The target is an acetyltransferase-like protein from Deinococcus.

Target sequence: MTGDLQVRNDAAQSRYELTQGGEVLGYAEYEAQGDTLDFTHTQVSEEHQGEGLGERLVRGALDDVRAQGQKVIASCPFVGSFIRKHAEYGDLLA

Starting nanobody, numbered sequentially along the chain: QVQLQESGGGLVQAGGSLRLSCAASGSTDGIGWMGWYRQAPGKQRELVAVINDERIRLADSVKGRFTISRDNAKNTVYLQMDSLRPEDTAVYYCNAIQFGYLAKSYWGQGTQVTVSS

Co-folded model of the target and the binder:
């Protein structure tokens, strides 16, 4: 795995994307509700499942949410489980 | 819903100690993490200490000076603050994260801690 992984917010598709060299490896879909993002589904491409990319994606997404001054609803179980493991993101919960 | 009741804040001289308490009541099933955040004037709220059944996390700035503990029978978390410094001055907020069908965060009203030089 190369070191050029990036997490970006694609607001037009309402999802954060994990990319590598322009290829989307996974995404975290959300529904915006004012200043709160409800994360509803997290998916890593079939080729890359099991590589820890879901945690990298969610970490990048939640870091950006904090930088934007927003809050989170963790409807997606993967995001909820991530926060259970990483309590420092619990203050983002709406 | 979960209600959090804080106590123990106040004014203390540098080098002194305070003990904060926070009791959770209401629908408390599924509370995993409990603990304390603080917010100084003009700053963002920051994690101070959190505890669950397995682990404790402390901010680096308070390691060795603050101790967090929990009484599960009373759903109460305690923050023992020793060797207090003026930079510890802040409003301290109790926080609980409930991991039911949705993870939810609950906050107390805050208690002021003021450390004078």

Each effect reflects how a model rates the interface, so structures and outcomes alike are computed, not measured.

## Trial 1: Leu102

With Leu102 to Ala in the binder's CDR3, predicted affinity falls sharply. Leucine rests against target Ser75, while the alanine variant has no reliable modelled pose. A lone methyl group is probably too short to supply that packing.

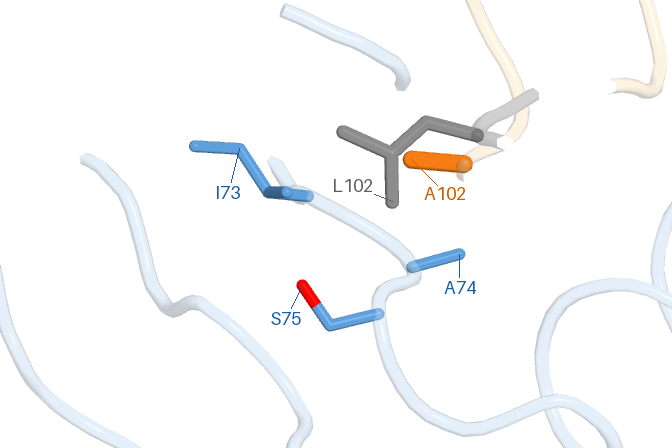
Leu102 to Ala, with the old side chain gray, the new one orange, and target Ile73, Ala74 and Ser75 blue. Dashes in these pictures mark polar contacts in a single prediction; only those that persist from model to model count as bonds in the text.

## Trial 2: Arg57

Arg57 to Lys in CDR2 is predicted to leave the binder holding the target more tightly. Lysine keeps the salt bridge to target Glu88 and also packs against that residue, perhaps because its slimmer tip fits closer. Binder Arg55 gains a hydrogen bond to the backbone of target Lys85. Lys57 enters the baseline.

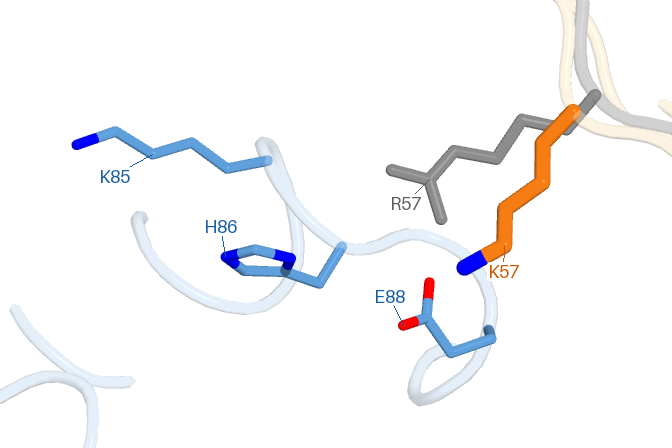
Arg57 to Lys, with target Lys85, His86 and Glu88.

## Trial 3: Phe99

Following Phe99 to Leu in CDR3, the modelled complex is much less stable. Phenylalanine lies against Ile83 and Arg84 on a target helix, and the variant cannot be placed with confidence. Leucine is also hydrophobic, so the ring's size or flat shape seems to matter.

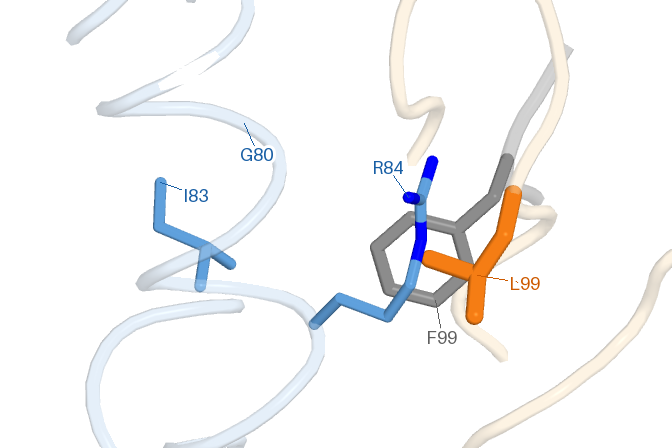
Phe99 to Leu, with target Gly80, Ile83 and Arg84.

## Trial 4: Val50 and Phe99

This variant pairs Val50 to Pro in CDR2 with Phe99 to Leu; predicted affinity is far below the baseline. Val50 grazes target Ala87 and Phe99 covers target Ile83 and Arg84, but the variant has no dependable pose. Leu99 alone already costs heavily, so proline's effect is unknown.

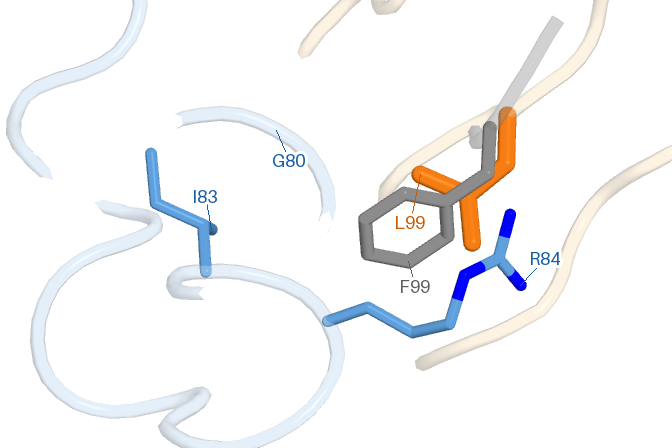
Phe99 to Leu, with the variant laid onto the earlier pose beside target Gly80, Ile83 and Arg84.

## Trial 5: Leu102

Benchmarked against the baseline, the Leu102 to Asp variant ranks far lower for predicted binding. No trustworthy pose emerges. Where leucine packs against target Ser75, aspartate offers a shorter, charged side chain that is probably costly to shield from water.

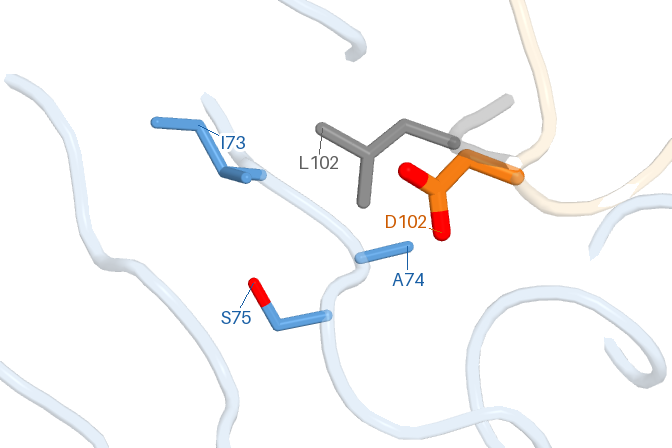
Leu102 to Asp, with target Ile73, Ala74 and Ser75.

## Trial 6: Leu102

With Leu102 to Ser, computed affinity drops steeply. The binder's placement is again uncertain. Serine is small and neutral, suggesting that losing leucine's nonpolar bulk beside target Ser75 is harmful even without adding a charge.

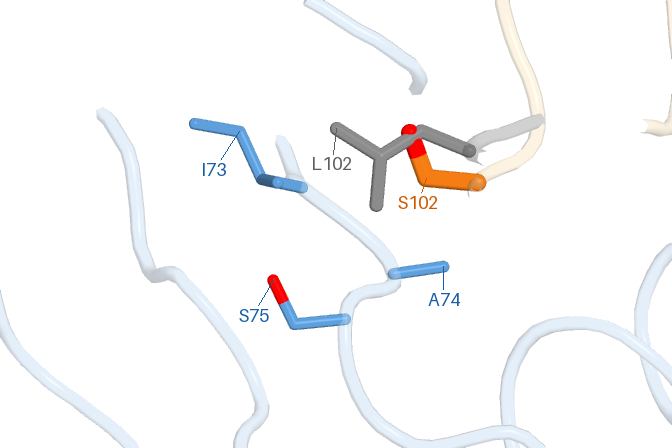
Leu102 to Ser, with target Ile73, Ala74 and Ser75.

## Trial 7: Val50 and Ser105

Together, Val50 to Leu in CDR2 and Ser105 to Gln in CDR3 are expected to make binding much tighter. Leu50 packs against target Ala87, which valine only brushes. Ser105 hydrogen-bonds to the backbone of target Gly90 and touches Leu93; the longer glutamine instead bonds to the backbones of target Asp91 and Leu93 and packs against both. Binder Ile97 also shifts from target Gly90 to Ala87.

Extra reach may help at both sites, but neither mutation is tested alone. Both join the baseline.

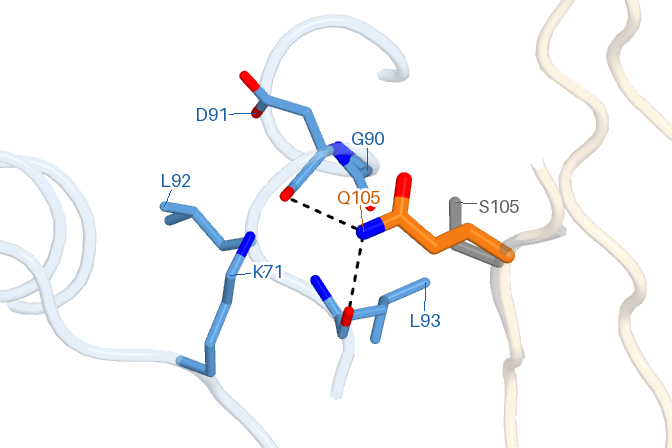
Ser105 to Gln, with target Lys71, Gly90, Asp91, Leu92 and Leu93.

## Trial 8: Leu102

Following Leu102 to Gly, the predicted complex is far less stable. In the current baseline, leucine contacts target Ile73 as well as Ser75. Glycine only skims target Ala74, Ser75, Cys76 and Gly80. Binder Tyr101 picks up target Pro77, but binder Ile97 loses target Ala87, and binder Gln105 loses its hydrogen bond and packing with target Asp91. Removing the side chain appears to disturb CDR3 more widely.

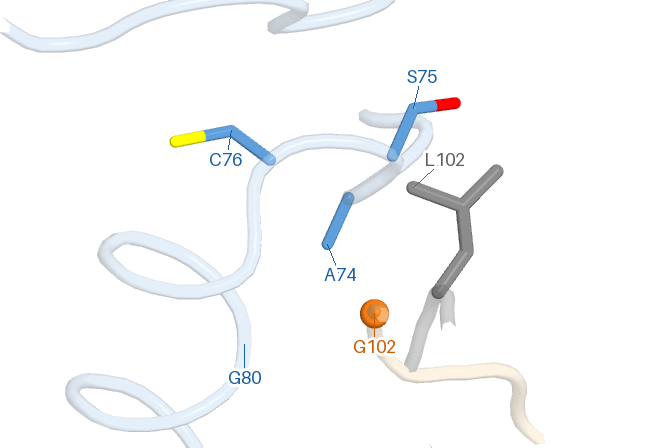
Leu102 to Gly, with the old binder laid onto the new pose beside target Ala74, Ser75, Cys76 and Gly80.

## Trial 9: Leu102

The binder carries Leu102 to Phe; modelled affinity is greatly decreased relative to the baseline. The ring still meets target Ser75 but lacks leucine's contact with Ile73. Hydrophobic bulk seems insufficient here without leucine's branched shape.

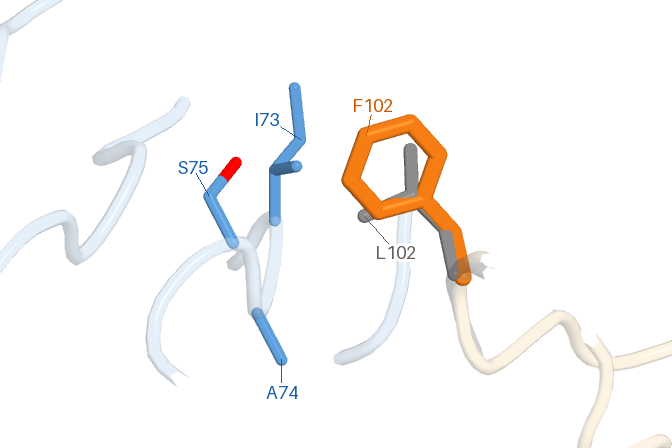
Leu102 to Phe, with target Ile73, Ala74 and Ser75.

## Trial 10: Lys57 and Phe99

Against the baseline, Lys57 to Arg with Phe99 to Trp ranks much lower for predicted binding. Beforehand, Lys57 touches target Ala87 and pairs with Glu88, while Phe99 meets target Ile83 and Arg84. Afterwards, the pose is unresolved. Tryptophan may be too large, but the variant also reverses a favorable mutation, so the effects cannot be separated.

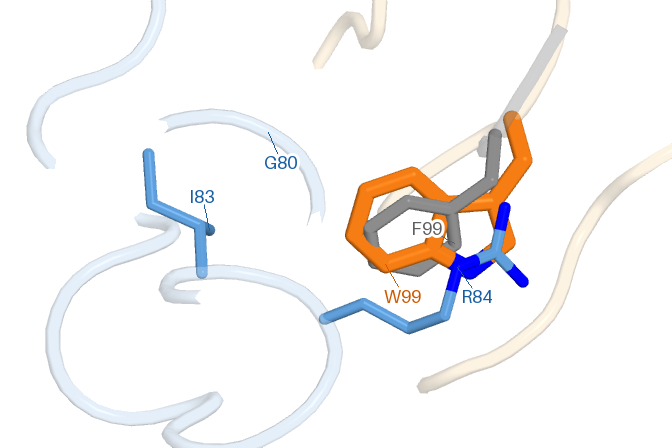
Phe99 to Trp, with target Gly80, Ile83 and Arg84.

## Trial 11: Ile97

With Ile97 to Ser in CDR3, expected affinity falls a long way. Isoleucine sits against target Ala87, whereas the serine variant yields no convincing pose. A small polar group probably cannot replace this nonpolar contact.

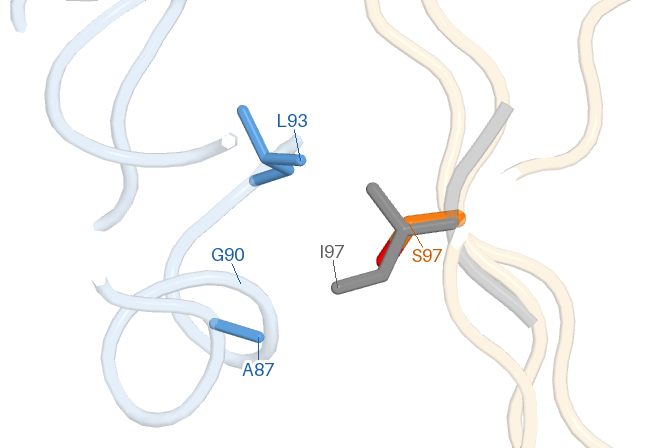
Ile97 to Ser, with the variant laid onto the earlier pose beside target Ala87, Gly90 and Leu93.

## Trial 12: Ile97

Ile97 to Val leaves the binder less tightly bound in the prediction. Valine packs against target Gly90 and Leu93 instead of Ala87. The loss is milder than with serine, suggesting that a branched hydrocarbon helps and that isoleucine's extra carbon adds useful reach.

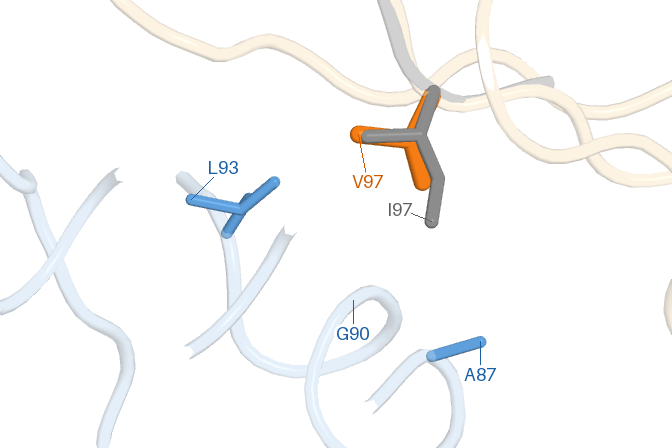
Ile97 to Val, with target Ala87, Gly90 and Leu93.

## Trial 13: Leu50

Following Leu50 to Trp, the computed complex is much less stable. Leucine fits against target Ala87, but the tryptophan variant cannot be reliably positioned. Crowding by the large, rigid ring is a plausible cause.

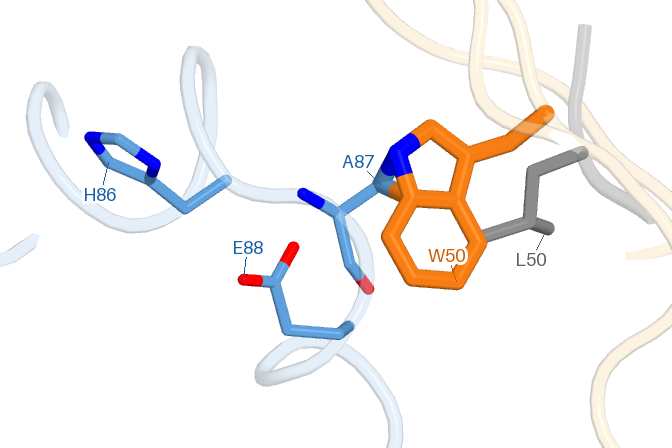
Leu50 to Trp, with target His86, Ala87 and Glu88.

## Trial 14: Arg55

The mutation is Arg55 to Glu in CDR2; predicted affinity is increased relative to the baseline. By now Arg55 only grazes target Lys85, and glutamate makes no consistent target contact, so contacts do not explain the gain. Reversing the charge may ease repulsion from that lysine. Glu55 is carried forward.

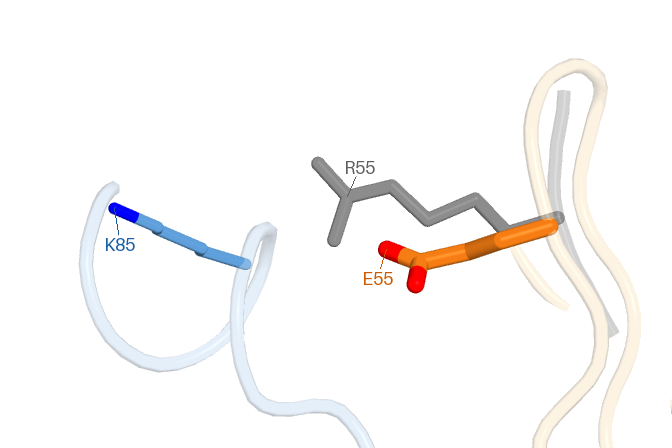
Arg55 to Glu, with target Lys85.

## Trial 15: Gln105

Compared with the baseline, the Gln105 to His variant ranks lower for modelled binding. Histidine packs against target Gly90, Asp91 and Leu93, but lacks glutamine's hydrogen bonds to the Asp91 and Leu93 backbones. Its ring probably cannot match the geometry of the flexible amide side chain.

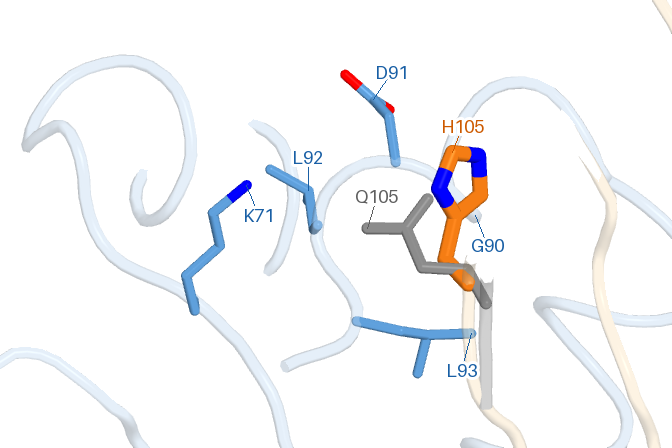
Gln105 to His, with target Lys71, Gly90, Asp91, Leu92 and Leu93.

## Trial 16: Ile97 and Leu102

With Ile97 to Thr and Leu102 to Asn, predicted affinity drops sharply. Packing against target Ala87, Ile73 and Ser75 gives way to glancing contacts: Thr97 with target Gly90 and Leu93, and Asn102 with target Ala74 and Ser75. Both mutations make a nonpolar site polar, and either could account for the loss.

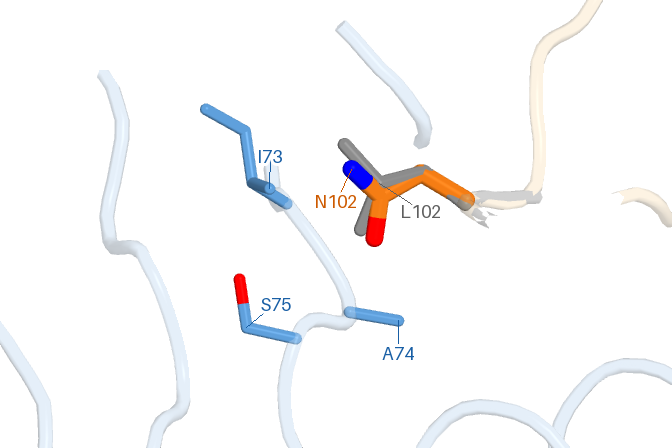
Leu102 to Asn, with target Ile73, Ala74 and Ser75.

## What the predictions favor

The best design carries Val50 to Leu, Arg55 to Glu, Arg57 to Lys and Ser105 to Gln. Its predicted binding is far better than the starting nanobody's, and its interface is confidently modelled.

Final sequence: QVQLQESGGGLVQAGGSLRLSCAASGSTDGIGWMGWYRQAPGKQRELVALINDEEIKLADSVKGRFTISRDNAKNTVYLQMDSLRPEDTAVYYCNAIQFGYLAKQYWGQGTQVTVSS

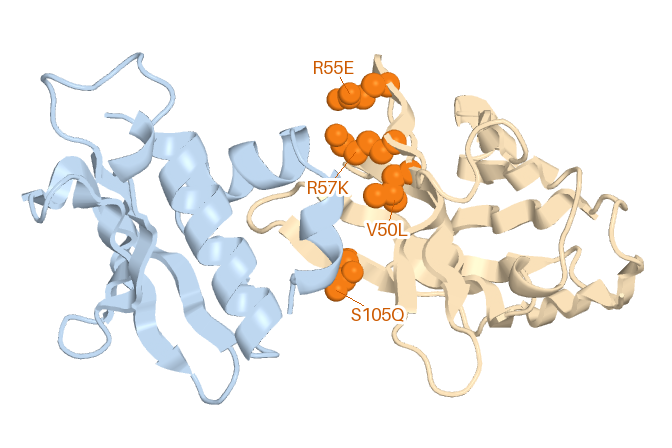
The final complex, with the target pale blue, the binder pale orange and the side chains changed from the start as orange spheres.

The predictions favor closely fitted hydrophobic side chains in CDR3: Ile97 against target Ala87, Phe99 against target Ile83 and Arg84, and Leu102 against target Ile73 and Ser75. They also favor glutamine at binder position 105 for backbone hydrogen bonds, a medium aliphatic residue at 50, lysine at 57 to pair with target Glu88, and glutamate over arginine at 55. Binder Trp33, Tyr37, Leu47 and Ala103 also contact the target but are untested.

The changes to avoid, by these predictions, are smaller side chains at 97, 99 or 102, polar ones at 97 or 102, tryptophan at 50, phenylalanine at 102 and histidine at 105.